# Design review: a minibinder against a DUF4377 domain-containing protein

The target was a DUF4377 domain-containing protein from Bacteroidota.

Target sequence: MKNLIYIPIILLIIFACEKESTIVKVQYKVRKAYSETEITYRDVEKNLKTEMVDFQSGEDVWQYSFEGEKGDIVYISTRYVDSTSSVKVQVLLDGKIYKEGSSNNEPGIYVTISGTIPY

Starting binder sequence: QHHLSPKEQEQQKQRRKFYRQVGQNAYQRNPEFFTPEQKKEIQELIQHEELTNKQAKRVGDLMHQVAEQNPGKRFMTVELDQ

Folding the sequences together gives this model.
Amino acid sequence: MKNLIYIPIILLIIFACEKESTIVKVQYKVRKAYSETEITYRDVEKNLKTEMVDFQSGEDVWQYSFEGEKGDIVYISTRYVDSTSSVKVQVLLDGKIYKEGSSNNEPGIYVTISGTIPY
Amino acid sequence: QHHLSPKEQEQQKQRRKFYRQVGQNAYQRNPEFFTPEQKKEIQELIQHEELTNKQAKRVGDLMHQVAEQNPGKRFMTVELDQ
């Protein structure tokens, strides 16, 4: 008679553990930029967002982190117009580089990383 | 044929949505990269709130075509692992 209260709690714990087995920490990083840079990325809400980031020095790092699931889509694309600027774009999964790309003194060129989080 | 799990079905749905979002974003940001025929086609595709698999594939193919016609505009290319 008293045991009905425990069943919902046990089910919640099991469900939470099962979800964590598929969770992957995703990080987007943009660095080595020296000017205003357009950054378009797929956010945690699964929408494309665009930010204009004014980099002051090549030591500034723009970062966006979220928890994704295996099979989810990752996407980031950058563009600068200043001929003296550059960019290095990285996507990390659980702290390890998944993909990266760069450009140097190539104004108007998009550096794009896309893919699905692997099993 | 393999039966898709509920999670796999949702992932495919998100994949089709993503292709629509990429096509819409590319056209809104840089309409000048599309020929008149490509403009008509992309606008007809993105009018649908939910794309079919065939329509999503067509958006991806169109983005590849536009990117090839405009070197250095690879933001329109989507490379998703299988």

All structures and effects on binding described here were computed, so they are plausible estimates rather than measurements.

## E79->L and L80->H

With the loop mutations E79->L and L80->H, the binder was predicted to hold the target more loosely than the starting design did. Binder E79 had made a backbone hydrogen bond to target S114, while L80 had rested against target I73, G115 and T116. The new L79 covered part of that patch, but H80 only grazed target S114. Shifting the hydrophobic side chain along by one position was apparently a poor trade, and the starting sequence remained the working design.

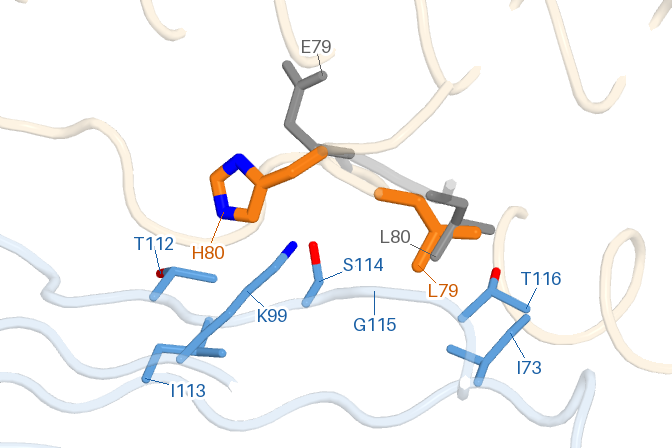
E79->L and L80->H are shown near target I73, S114, G115 and T116, with old side chains gray, new ones orange and target residues blue. In every panel, a dashed line is a polar contact in that particular model; the text goes by what most predictions agree on, which may be fewer bonds.

## F18->L, Q21->R and E79->F

The predicted outcome of F18->L, Q21->R and E79->F was a large loss of binding. In the binder's first helix, F18 had lain against target R42, I73 and Y75, and Q21 had hydrogen-bonded to target N47 and the K46 backbone. The variant could not be placed reliably. Losing the aromatic ring, or bringing arginine near target R42 and K46, may have contributed.

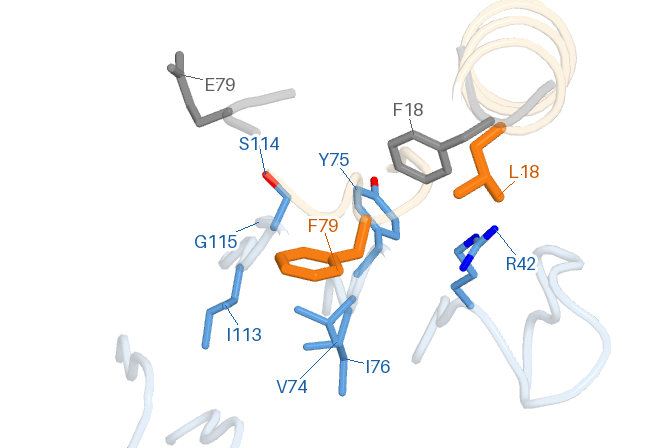
F18->L and E79->F are overlaid on the working design's pose near target R42, Y75 and S114.

## Q11->R and L80->F

The binder with Q11->R and L80->F fell far short of the working design in predicted binding. On the first helix, R11 exchanged the glutamine's hydrogen bond to the target K70 backbone for one to target Y119. Binder F80 touched the same residues as the leucine had, and binder K7 gained a salt bridge to target E69. These contacts did not explain the loss.

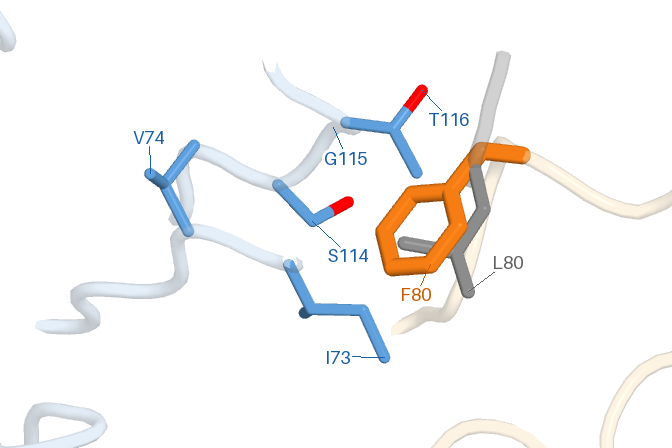
L80->F is shown beside target I73, G115 and T116.

## F18->S, R29->F and R74->T

Modelling of F18->S, R29->F and R74->T indicated severely impaired binding. Binder R29, on the first helix, had formed a salt bridge with target E38 and a hydrogen bond with T40, neither of which a phenylalanine side chain can make. Serine removed the ring at binder position 18, while loop residue R74 had made only light contact. No dependable pose emerged to separate these effects.

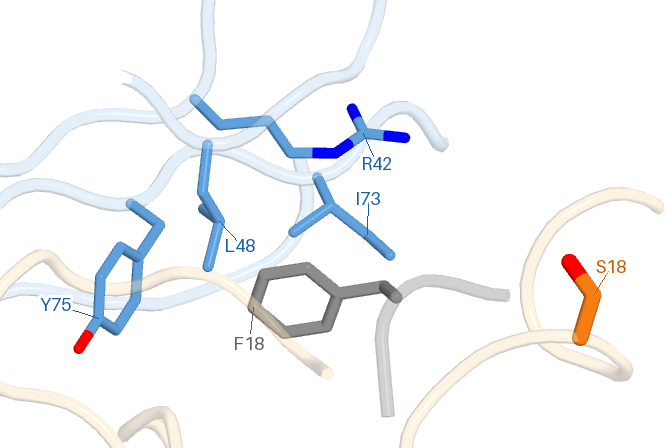
F18->S is overlaid on the working design's pose among target R42, L48, I73 and Y75.

## K7->E, Q14->K and K73->R

The K7->E, Q14->K and K73->R variant was expected to bind far less avidly than the working design. On the first helix, binder K7 had sat near target E69 and Q14 against target K46, while loop residue K73 had brushed target G108 and Y110. Both helix mutations could have brought like charges together, although the variant's placement was too uncertain to show this.

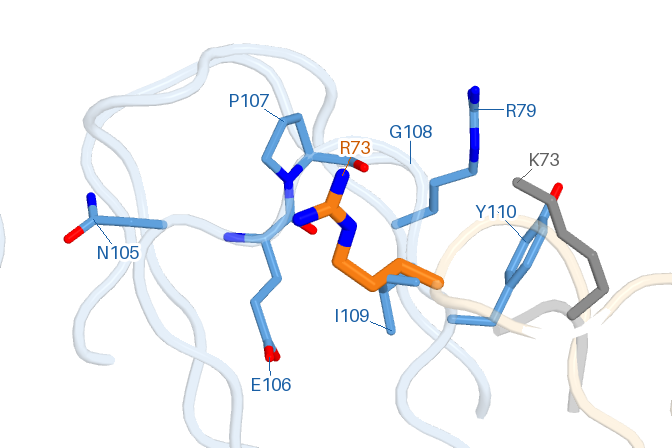
K73->R is overlaid on the working design's pose near target G108, I109 and Y110.

## R15->V and F18->Q

With R15->V and F18->Q in the first helix, predicted binding was much weaker. Binder R15 had only skimmed target I73 and T116, whereas F18 had been well seated. The variant had no reliable pose. Glutamine was plausibly a poor substitute for a flat, nonpolar ring against target I73 and Y75, but its effect was not isolated.

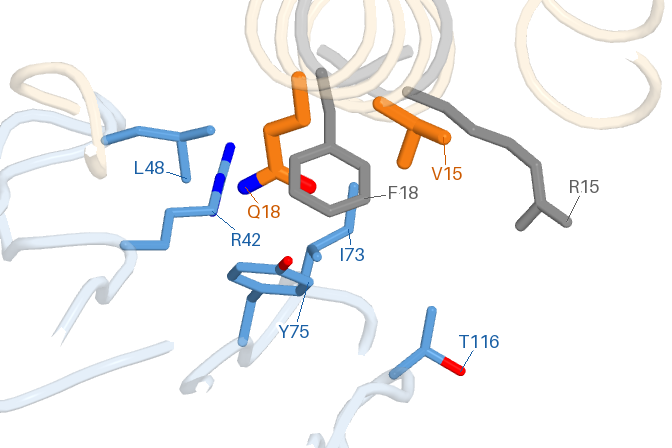
F18->Q and R15->V are overlaid on the working design's pose near target R42, I73, Y75 and T116.

## Q14->L and F18->W

The computed result of Q14->L and F18->W was a steep drop in binding. These helix mutations altered the residue lying against target K46 and enlarged the ring facing target R42, I73 and Y75. The new contacts could not be established. Tryptophan may have been too bulky for that site, or the leucine may have been responsible.

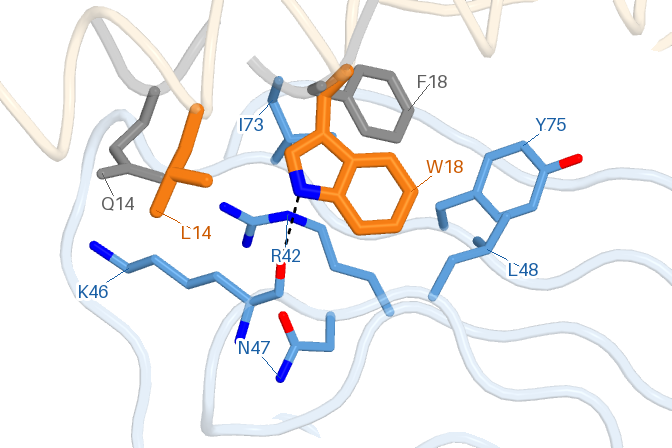
F18->W and Q14->L are shown near target R42, K46, I73 and Y75.

## Q14->V and E79->D

The binder with Q14->V and E79->D was predicted to outbind the working design, and both mutations were carried forward. Binder V14 touched target K46 more lightly than the glutamine had, and D79 preserved both the negative charge and the backbone hydrogen bond to target S114. Elsewhere, binder R15 gained a hydrogen bond to target T116, and V22 settled against target Y75. The benefit may therefore have come from better seating of the helix, with neither mutation individually creditable.

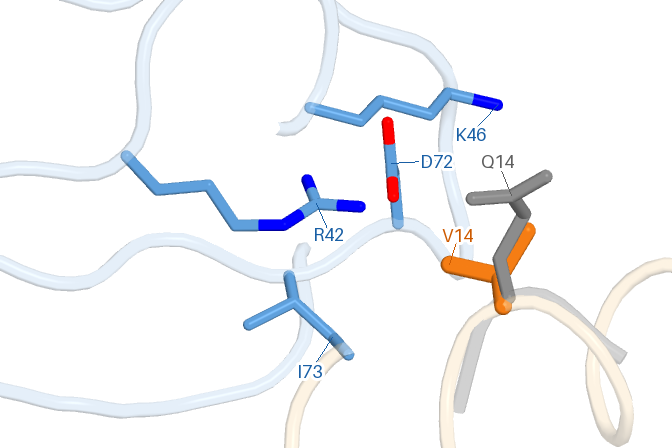
Q14->V is shown beside target R42, K46, D72 and I73.

## K7->Y, Q11->I and R15->A

For K7->Y, Q11->I and R15->A, the prediction was greatly impaired binding. In the updated working design, these successive helical turns had supplied a salt bridge to target E69 and hydrogen bonds to target Y119 and T116, respectively. The variant found no convincing position on the target, which suggested that this polar edge of the helix mattered as a group.

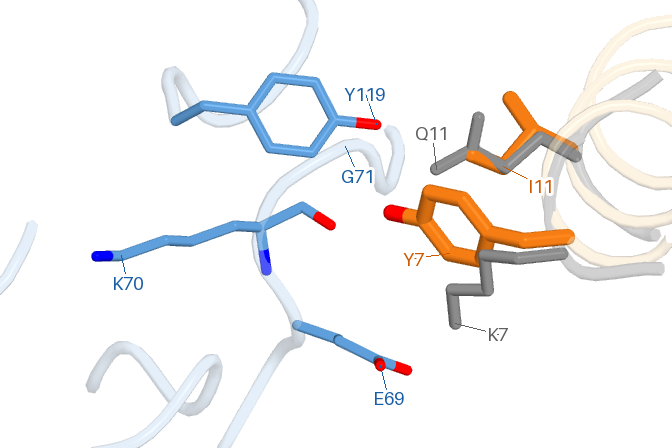
Q11->I and K7->Y are overlaid on the working design's pose near target E69, K70, G71 and Y119.

## V22->A, R74->M and V78->T

The V22->A, R74->M and V78->T variant was expected to bind much less avidly than the working design. On the binder helix, V22 had nestled against target L48 and Y75. In the loop, R74 had paired with target E106 and leaned on I109, while V78 had grazed target Y75 and S114. None of the replacements kept a consistent contact, the binder shifted, and its R15 lost the hydrogen bond to target T116. Reduced hydrophobic bulk and the missing charge were both plausible causes.

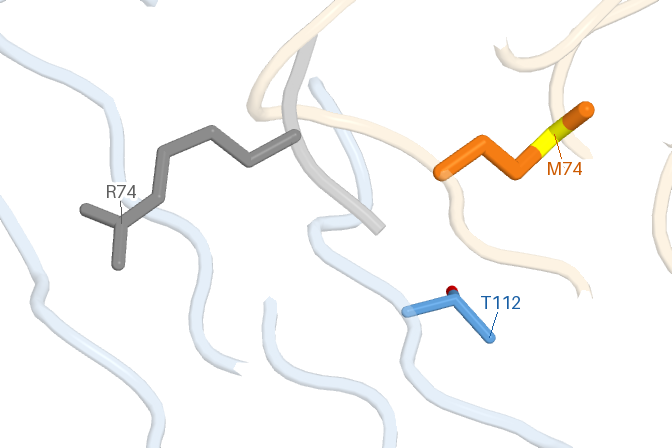
R74->M is shown near target T112, with the earlier binder overlaid on the variant's pose.

## R29->K, V78->T and Q82->Y

With R29->K, V78->T and Q82->Y, the binder was modelled as holding the target far more loosely. Lysine retained the charge at binder position 29 but lacked the broad guanidinium group of the arginine that had engaged both target E38 and T40. Binder loop residues V78 and Q82 had made only glancing contacts, the latter with target K99. Without a trustworthy pose, the cause stayed open.

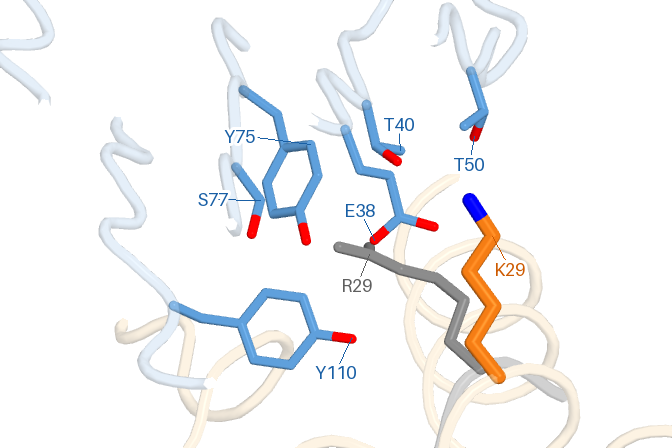
R29->K is overlaid on the working design's pose near target E38, T40 and Y110.

## Q21->M, R29->K and D79->P

The predicted outcome of Q21->M, R29->K and D79->P was a major loss of binding. Methionine lacked the amide with which binder Q21 could hydrogen-bond to target N47, and proline could have distorted the loop backbone that bonded to target S114. The arginine facing target E38 was also replaced. These remained chemical inferences, because the variant's binding mode was unresolved.

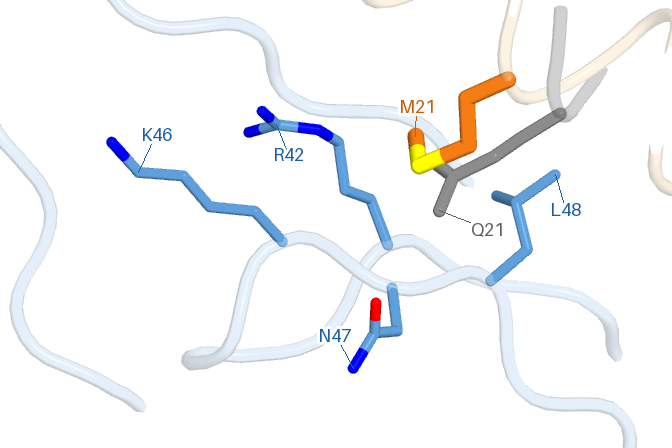
Q21->M is shown beside target R42, K46, N47 and L48.

## V14->Q, N30->H and R74->Q

The binder with V14->Q, N30->H and R74->Q surpassed the working design in predicted binding and replaced it. The restored Q14 lay against target K46 again, and binder K17 gained a hydrogen bond to target N47. Just past the helix, H30 kept the asparagine's hydrogen bond and packing with target Y110, whose ring may have suited an aromatic partner.

The gain came even though binder Q74 gave up the salt bridge to target E106, R15 lost its bond to target T116, and N25 loosened from target L48. The contacts did not reveal which mutation outweighed these losses.

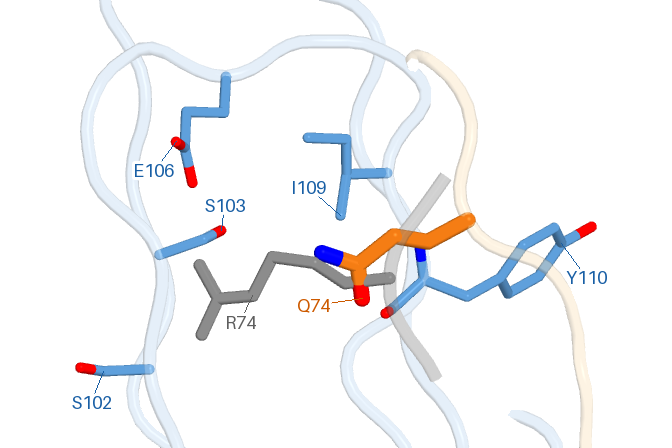
R74->Q is shown near target E106, I109 and Y110.

## N25->H, F33->Y and Q74->R

Modelling of N25->H, F33->Y and Q74->R indicated improved binding, and all three entered the working design. On the helix, N25 had only brushed the target, whereas H25 pressed against target T40 and hydrogen-bonded to it. Binder R74 recovered its salt bridge to target E106 and its contact with I109. Loop position 33 had no lasting target contact before or after. H25 and R74 were thus the likelier contributors, and the gain came despite binder R29 now lying near the like-charged target R79.

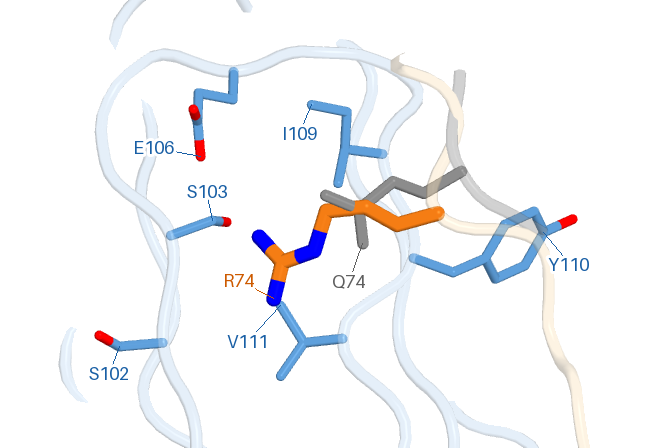
Q74->R is shown near target E106, I109 and Y110.

## Q21->H, R29->K and R74->T

The Q21->H, R29->K and R74->T variant was expected to bind far less avidly than the working design. Binder H21 lost the hydrogen bond to target N47, and T74 stayed against target I109 without pairing with E106. Binder K29 still formed a salt bridge with target E38. The hydrogen bonds from binder H25 to target T40 and between the backbones of binder K73 and target Y110 also disappeared, suggesting disruption beyond the mutated sites that some new packing did not offset.

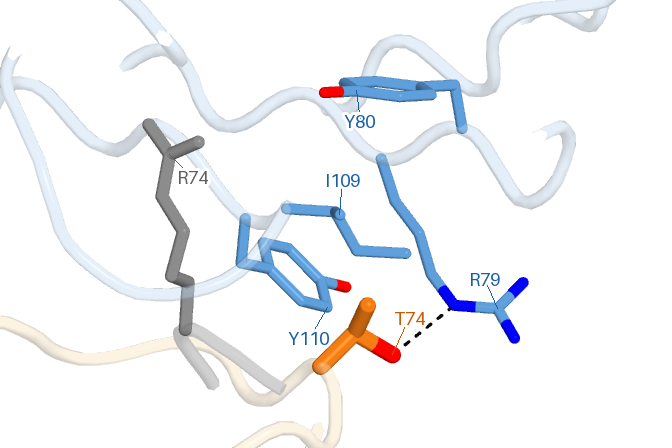
R74->T is shown near target I109 and Y110, with the earlier binder overlaid on the variant's pose.

## R74->Q, F75->E and M76->F

With the loop mutations R74->Q, F75->E and M76->F, the binder was predicted to bind more loosely than the working design. Binder Q74 lost the salt bridge to target E106. E75 still met target Y110, but with a charged side chain in place of a ring, and F76 did not keep the methionine's contact with that tyrosine. Binder Q11, R15 and V22 also lost packing, so this loop may have helped to seat the helix.

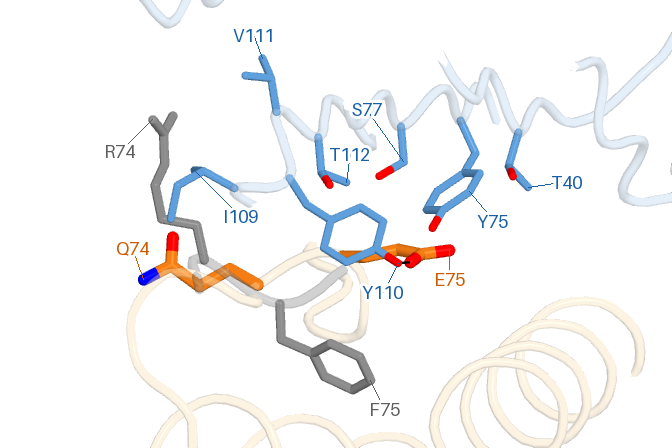
R74->Q and F75->E are shown near target Y75, I109, Y110 and T112.

## The final design and what the target favored

The best design was the one reached with N25->H, F33->Y and Q74->R. It differed from the start by N25->H, N30->H, F33->Y and E79->D, since positions 14 and 74 had reverted. Its predicted binding was far better than the start's, and its interface was modelled with confidence.

Final binder sequence: QHHLSPKEQEQQKQRRKFYRQVGQHAYQRHPEYFTPEQKKEIQELIQHEELTNKQAKRVGDLMHQVAEQNPGKRFMTVDLDQ

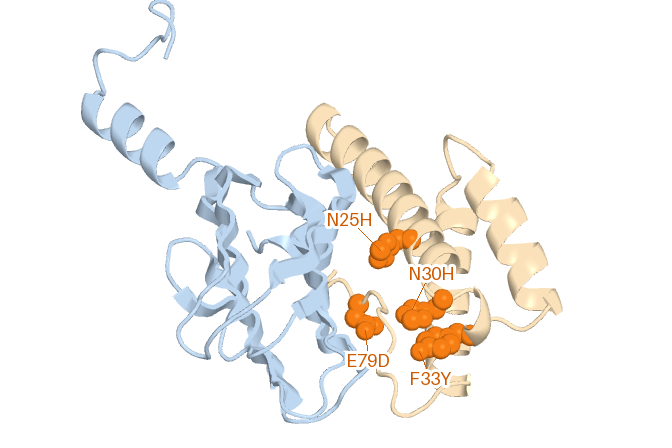
The final complex is shown with the target pale blue, the binder pale orange and the side chains that differ from the start as orange spheres.

The predictions favored a binder helix with a hydrophobic center, where F18 and V22 covered target R42, L48, I73 and Y75. Polar partners flanked it: binder K7 for target E69, Q11 for K70 and Y119, Q21 for N47, H25 for T40, and R29 for E38.

In the binder's loops, they favored H30, F75 and M76 around target Y110, an aspartate at 79 with its backbone bond to target S114, and a leucine at 80 against target I73 and G115. Binder R74 suited target E106, although one variant improved without it, and position 14 accepted either glutamine or valine.

Every variant combined mutations, so these preferences were inferred. Within that limit, the predictions argued against replacing binder F18, Q21, R29 or L80, even with similar residues. They also disfavored shrinking V22, stripping the helix's polar edge, and placing like charges opposite target E69 and K46.